The target was a DNA-binding domain-containing protein, and the starting design was a 65-residue minibinder.

Target sequence: MSLGKNPAHLCMVGGKSPRQQMWEVIRANREEFTVYRVARRSNQHDKTVEKYVACLRLGGYVEAIRGFKRGEEVVFQLVRDNGVEAPNLNADGKPSQQGYTTEAVWRTLRILGPATPEQIAASVAASGTTVSPSTVQRYFIDLQNAGYLTRNGRHYALKPGRYTGPRPPIVQRETRRQVYDPNLTRSCGVRTAKYQPQPGVVRGALPQAGVSDTEENNESGG

Starting design: MEEELRKKLKKLSKKYKYLSEIDFKQYFALLLILIKRGMSVEKALKIIDKVMKEEEEYYRKEFNQ

A model of the two together, with the target as the first chain:
């Protein structure tokens, strides 16, 4: 209660990009979904969902399977699943490699057991995704500090019983600003900076609902 | 043979509803690494299938609400 903000798990829900929120609902309803159903379940506006689904169609992730008559609601099917991380698409709907790097690292460590960041990066590269060993090491340091991993030399491993599931833990960063008064030899006015997603975390790169990189900008953002 | 292994893994993966194409590529890469490290094909497939099954069960529970 003392922080005046929602608990961390609620901040994570509120901190997910609209793209990520919609993608998770689509994955849950992969056999059949509608814009309406996704909007209701992701708490996103129909127009936002409609734009993202159109982007996914351009990228080859979803297909319309019925509802082609006037007055019928279009029903879609997920035909290509990018994994837990929402697809990050270019303007013409081409997929980005960035969106599933953290999931690959998490899965790889679980399956390979103790591993160096270089071994993890090499394994992830073999699946068609690129991540630097330094990015892996930073992620592993954060996970170790959060109690997920042990380290022995250059090898990191999951602690027994700390595998929580296939969704990779998300690193969140906050910045504090404070005023130090040397006349009083103390600090005051601690303030947490507004949340800003960091590159390379699962949360997705952009908060925009229209993942499509089409030049059709969301003009309603005003 | 890499192609033969890919076909075997694809057959195993067909029963997993929530396994994505990207997931499959990652599992296949990991299968090959386990084998290159000296693990038998049979044991490596068993480990990978076990993990695929556990992830399927996780998502089935997660999405059936």
């Amino acid at each position: 209660m003392s922080l005046g903000k929602n608990p961390a798990h609620l901040c994570m829900v509120g901190g997910k990009s609209p793209r990520q929120q919609m993608w998770e609902v689509i994955r849950a309803n992969r056999e059949e979904f509608t814009v309406y159903r996704v909007a209701r379940r992701s708490n996103q506006h129909d127009k936002t969902v409609e734009k993202y689904v159109a982007c996914l169609r351009l990228g080859g992730y979803v297909e319309a399977i019925r509802g082609f008559k006037r007055g019928e609601e279009v029903v879609f099917q997920l035909v290509r699943d990018n994994g837990v991380e929402a697809p990050n698409l270019n303007a013409d709907g081409k997929p980005s490699q960035q969106g599933y790097t953290t999931e690959a690292v998490w899965r790889t460590l679980r399956i390979l057991g103790p591993a160096t960041p270089e071994q993890i990066a090499a394994s992830v590269a073999a699946s068609g995704t690129t991540v630097s060993p330094s990015t892996v090491q930073r992620y592993f340091i954060d996970l170790q500090n959060a109690g997920y991993l042990t380290r022995n030399g250059r090898h990191y491993a999951l602690k027994p019983g700390r595998y929580t599931g296939p969704r990779p833990p998300i690193v969140q960063r906050e910045t504090r600003r404070q005023v130090y008064d040397p006349n009083l030899t103390r600090s005051c006015g601690v303030r947490t900076a507004k949340y800003q997603p960091q590159p390379g975390v699962v949360r997705g790169a952009l908060p925009q609902a229209g993942v499509s990189d089409t030049e059709e900008n969301n003009e309603s953002g005003g | 043979m890499e192609e033969e292994l890919r076909k075997k893994l694809k057959k195993l993966s067909k029963k997993y509803k929530y396994l994505s194409e990207i997931d499959f590529k990652q599992y296949f890469a990991l299968l090959l690494i386990l084998i290159k490290r000296g693990m038998s094909v049979e044991k490596a497939l068993k480990i990978i299938d076990k993990v695929m099954k556990e992830e399927e069960e996780y998502y089935r529970k997660e999405f059936n609400q």

The binder lay against the target through its second and third helices. On helix 2, L30, I33 and L34 covered the target's hydrophobic I111 and L112, while D23, Q26 and Y27 gathered around its R107. On helix 3, E54, E55 and E62 formed salt bridges with target R110, R107 and R167, respectively, and Y58 and Y59 rested on target P166. All structures and outcomes were computed rather than measured, each effect coming from a comparison of modelled interfaces.

## Candidate 1

For Q26M with Y58H, the predicted binding outlook was negative. On helix 2, methionine reached target T108 but could not keep glutamine's hydrogen bond to R107. On helix 3, the smaller histidine held target P166 and let go of R167. Either loss may have mattered.

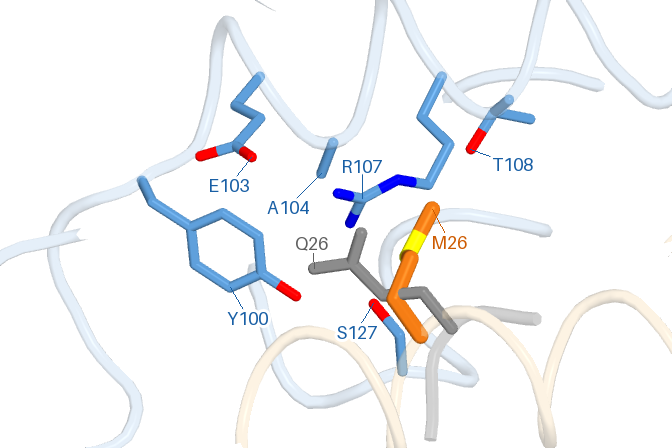
Q26M near target A104, R107, T108 and S127, with the old side chain gray, the new one orange and target residues blue. Throughout, dashed lines are the polar contacts of just the one model drawn; the discussion ignores those that don't recur across predictions.

## Candidate 2

Adding A29G, L30M, Y59L and F63M was expected to make binding far weaker. No reliable pose emerged, so new contacts could not be read. Glycine may have destabilized helix 2 where A29 had met target A126 and S127, but its effect was inseparable from the others.

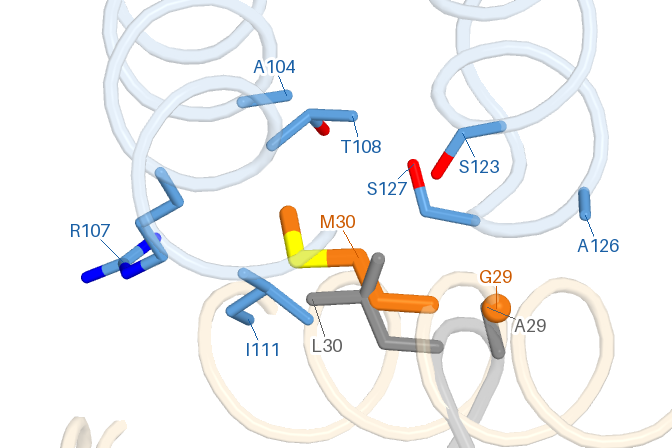
L30M and A29G near target I111, A126 and S127.

## Candidate 3

The binder bearing I33T and F63Y was predicted to engage the target more tightly, and it became the working design. Threonine kept target L112 but lost S123, and residue 63 went from grazing target E24 and R167 to grazing N82 through V84. Binder I22 also gained target P95, although these modest changes did not clearly explain the improvement.

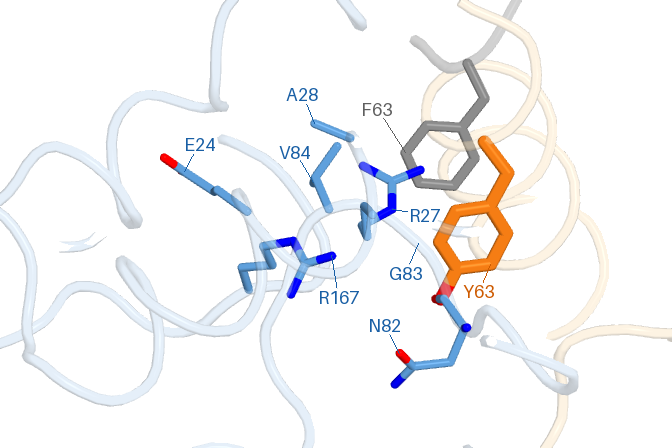
F63Y near target E24, N82, V84 and R167.

## Candidate 4

With L30R and E55D, the predicted outlook was strongly negative. Arginine hydrogen-bonded to target A104, T108 and S127, but it brought a long, charged chain into leucine's largely hydrophobic site. The shorter aspartate traded the salt bridge with target R107 for a hydrogen bond to Y163. The pose shifted, and binder Q26 also lost its bond to R107.

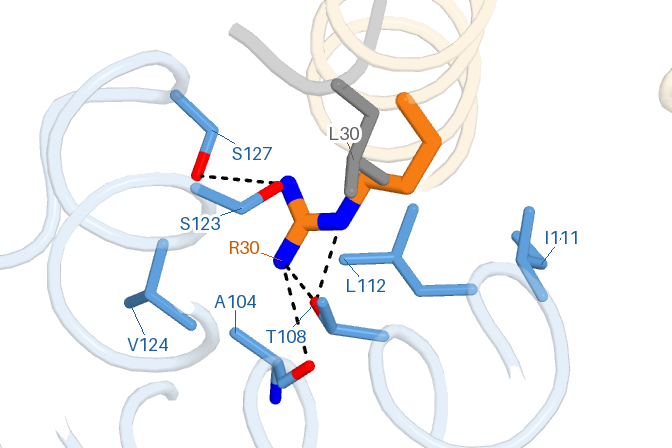
L30R near target A104, T108, I111 and S127.

## Candidate 5

Introducing Y27Q and R37L was expected to weaken binding. Glutamine stayed against target R107 but lost I111, which the aromatic ring had covered. Leucine, near the end of helix 2, could not replace arginine's hydrogen bond to the target's L112 backbone and only brushed that residue.

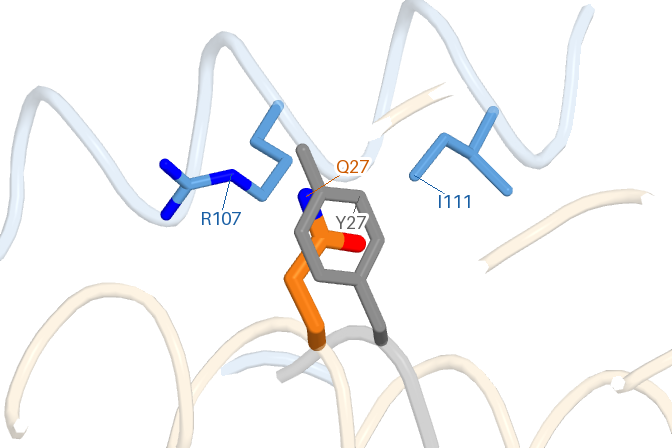
Y27Q beside target R107 and I111.

## Candidate 6

A binder carrying E54D and Q65I was predicted to hold less tightly than the working design. Aspartate preserved the salt bridge with target R110, while the terminal residue lost its faint contact with target L3 and K5. The pose moved and binder I22 left target P95, perhaps because a shorter acid drew helix 3 into a different position.

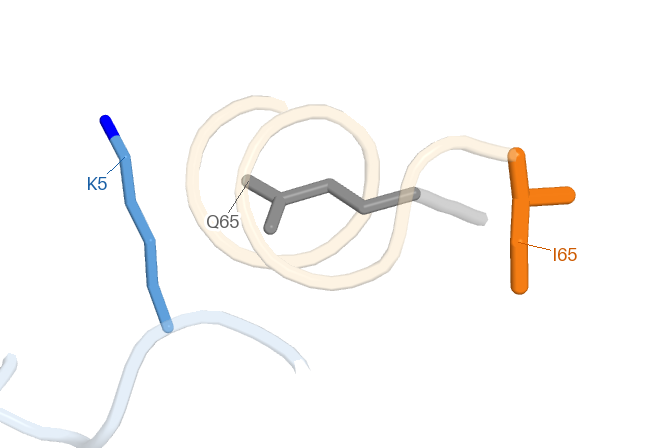
Q65I near target K5.

## Candidate 7

The computed outlook for Q26F with Y63W was strongly negative. Phenylalanine reached target T108 and I111 but gave up S127 and the hydrogen bond to R107. Tryptophan bonded to the target's N82 backbone. In the shifted pose, binder Y27 and L30 both lost target R107, suggesting that the ring at 26 crowded its neighbours.

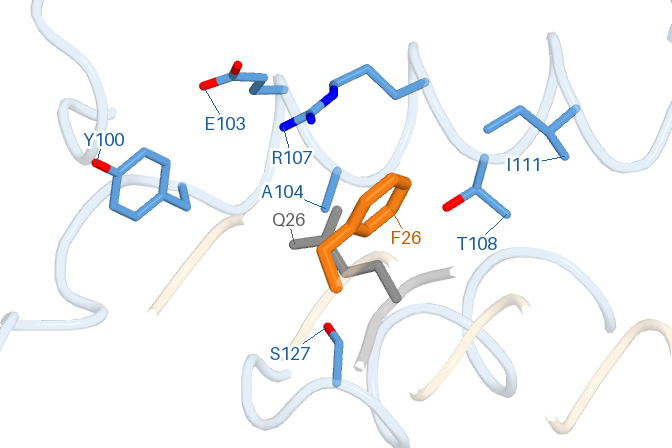
Q26F among target A104, R107, T108 and I111.

## Candidate 8

Adding D23E, Q26W, Y27T and E62M was expected to weaken binding greatly, and the model found no dependable pose. The swaps altered the helix 2 cluster around target R107 and removed the charge that had paired with R167. Disturbing both sites was a plausible cause.

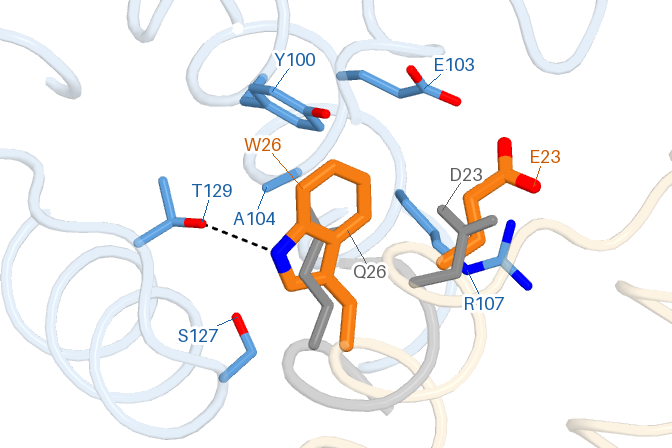
Q26W and D23E near target E103, A104 and R107.

## Candidate 9

The binder bearing Y27F and Y63A was predicted to engage more tightly, and both swaps were carried forward. Phenylalanine kept target R107 and I111, suggesting that the hydroxyl was dispensable. Alanine remained only loosely near target N82 and G83, while binder I22 gained target Q97. The contacts did not show which swap helped.

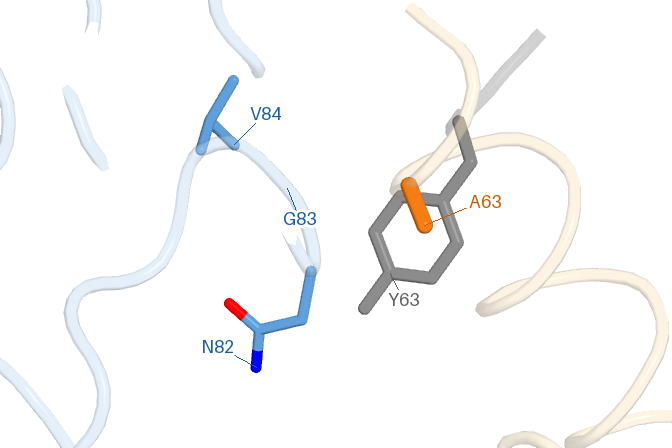
Y63A near target N82, G83 and V84.

## Candidate 10

For I22M with V51W, the modelled outlook was negative. Methionine retained target Y100 but lost the P95 and Q97 contacts of the branched isoleucine. On helix 3, tryptophan added target Y163 to R110 and I111, but its bulk may have explained why binder E54 lost its salt bridge and binder L34 left target I111.

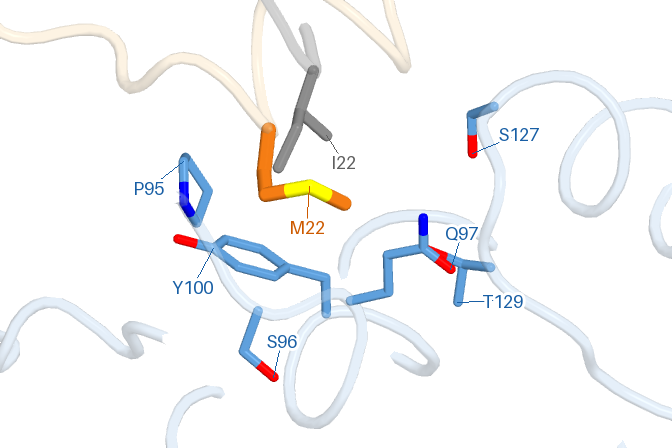
I22M near target P95, Q97 and Y100.

## Candidate 11

Introducing D23E, F27W, L34A and I48V was expected to loosen binding. The pose changed, and glutamate paired with target R80 instead of R107. Tryptophan and the shortened side chains at 34 and 48 all lost target I111, probably leaving that hydrophobic residue poorly covered.

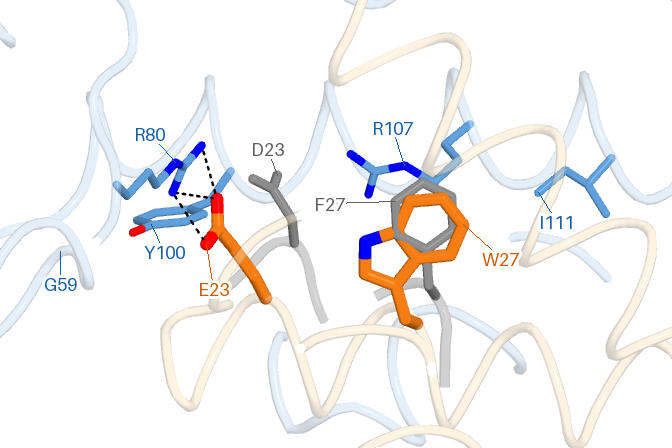
D23E and F27W near target R80, R107 and I111, with the old binder laid onto the new pose.

## Candidate 12

A binder with L30S, R37F, Y59D and A63Y was predicted to bind about as tightly as the working design, which was retained. Serine kept only target I111, phenylalanine lost the backbone bond to L112, and aspartate left P166 and R167 to sit near the like-charged E85. Tyrosine, however, met target K16, Q20, E24 and V84, and the shifted pose brought binder T33, L34 and I47 into new contacts. Gains and losses apparently balanced.

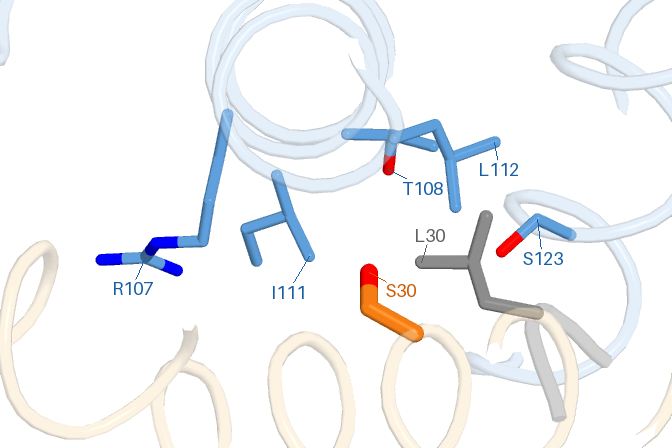
L30S near target T108, I111 and L112.

## Candidate 13

With F27Y and A63L, the predicted outlook was negative. The restored tyrosine touched target R107 and I111 just as phenylalanine had, while leucine settled against target E24. The accompanying shift may have been costly, since binder I22 lost target P95 and Q97, and binder Y59 lost a hydrogen bond to E103.

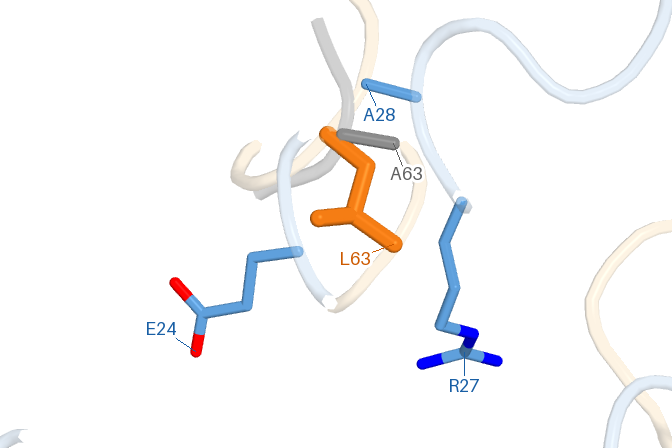
A63L near target E24, with the old binder laid onto the new pose.

## Candidate 14

Adding E55V and N64Q was expected to make binding weaker. Valine kept target P166 and removed a repulsion with E103, but sacrificed the salt bridge to R107. Residue 64 made no lasting contact in either form, so the lost bridge was the likelier cause, as aspartate's earlier loss of it also suggested.

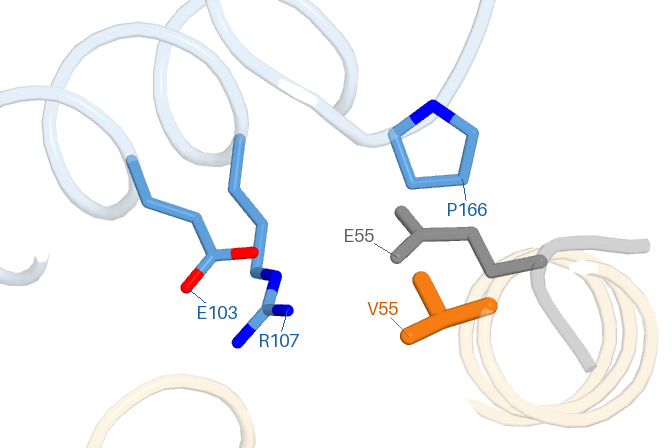
E55V near target E103, R107 and P166.

## Candidate 15

The binder bearing Q26V, L30A, Y59W and A63Y was predicted to engage more tightly and became the working design. Valine lay against target A104, R107 and S127 without glutamine's hydrogen bond, and alanine touched only I111. Tryptophan kept target P166 and R167 while exchanging a bond to E103 for contact with E85, and tyrosine met V84. As the pose shifted, binder K25, T33 and L34 gained target S127, S123 and L112, respectively. Smaller side chains may have let helix 2 settle closer, although no swap was tested alone.

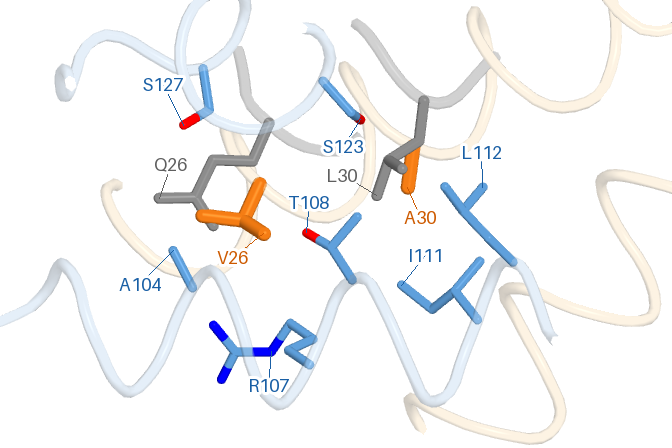
Q26V and L30A near target A104, R107, I111 and S127.

## Candidate 16

For L34K with K50Y, the computed outlook was negative. Tyrosine removed a like charge near target R110 but scarcely touched it. Lysine kept leucine's contacts and hydrogen-bonded to the target's I111 and L112 backbone, while binder R37 lost its bonds to L112 and Q119. The neighbouring positive side chains may have competed for the same site.

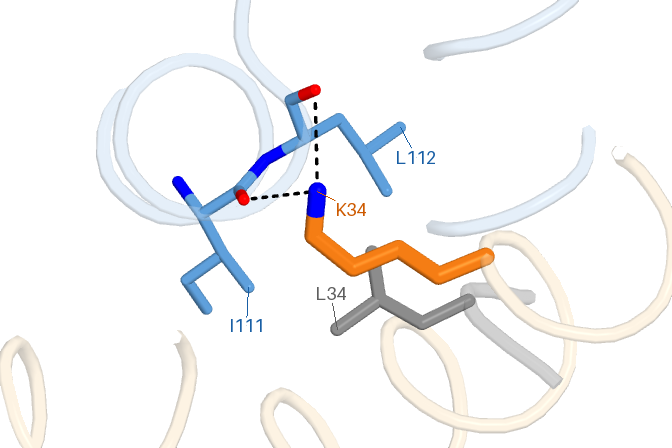
L34K beside target I111 and L112.

## Candidate 17

Introducing Y18R, I22L, D23E and A29L was expected to weaken binding. The loop arginine only skimmed target D81 and N82, and L22 gained a backbone bond to Y100 but lost P95. Glutamate kept target R107 but approached the acidic E85 as well as E103. L29 lost alanine's backbone bond to target S123 and may have propped helix 2 away, since binder V26, T33 and L34 also shed contacts in the altered pose.

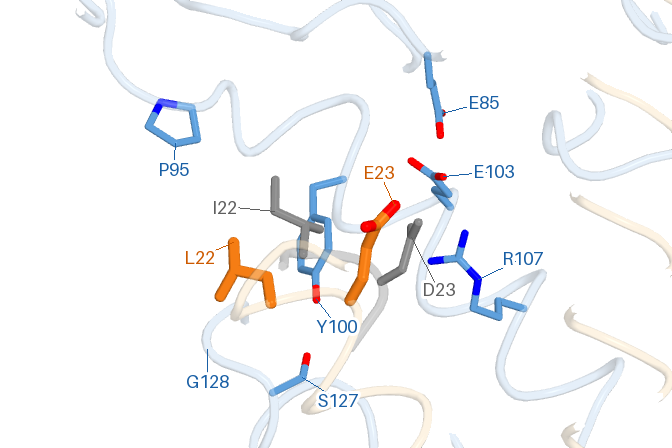
D23E and I22L near target E85, P95, Y100 and R107.

## The final design

Candidate 15 was the best overall, carrying Q26V, Y27F, L30A, I33T, Y59W and F63Y relative to the start. Its modelled interface was confident and its predicted binding far better.

Final design: MEEELRKKLKKLSKKYKYLSEIDFKVFFAALLTLIKRGMSVEKALKIIDKVMKEEEEYWRKEYNQ

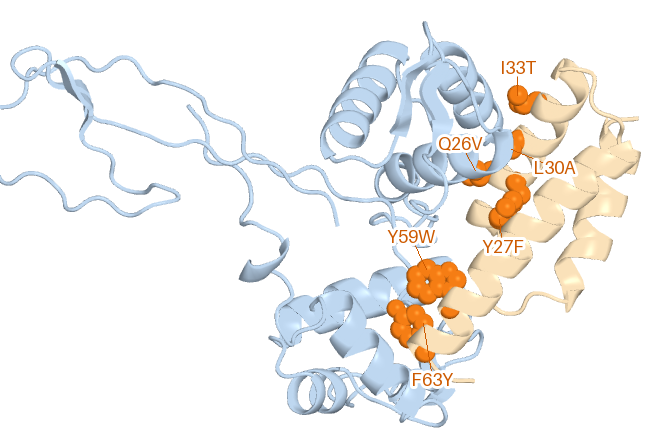
The final complex, with the target pale blue, the binder pale orange and side chains that differ from the start as orange spheres.

Against this target, the predictions favored hydrophobic cover for I111 and L112, supplied by binder F27, L34, I47, I48 and V51, with binder R37 bonding to the adjacent target backbone and Q119. They favored acids facing the target's arginines: D23 and E55 for R107, E54 for R110 and E62 for R167. Compact residues at binder positions 26, 29, 30 and 33 suited the surface around target A104, S123 and S127. At the edges, binder I22 suited target P95 and Y100, and aromatics at 58 and 59 suited P166, whereas position 63 showed no simple preference.

The predictions disfavored designs with large side chains at 26, 29 or 51, methionine or arginine at 30, lysine at 34, or acids of altered length at 23, 54 or 55. Because swaps always came in groups, these preferences remained inferences, but added hydrogen bonds often failed to compensate for disturbed packing or a lost salt bridge.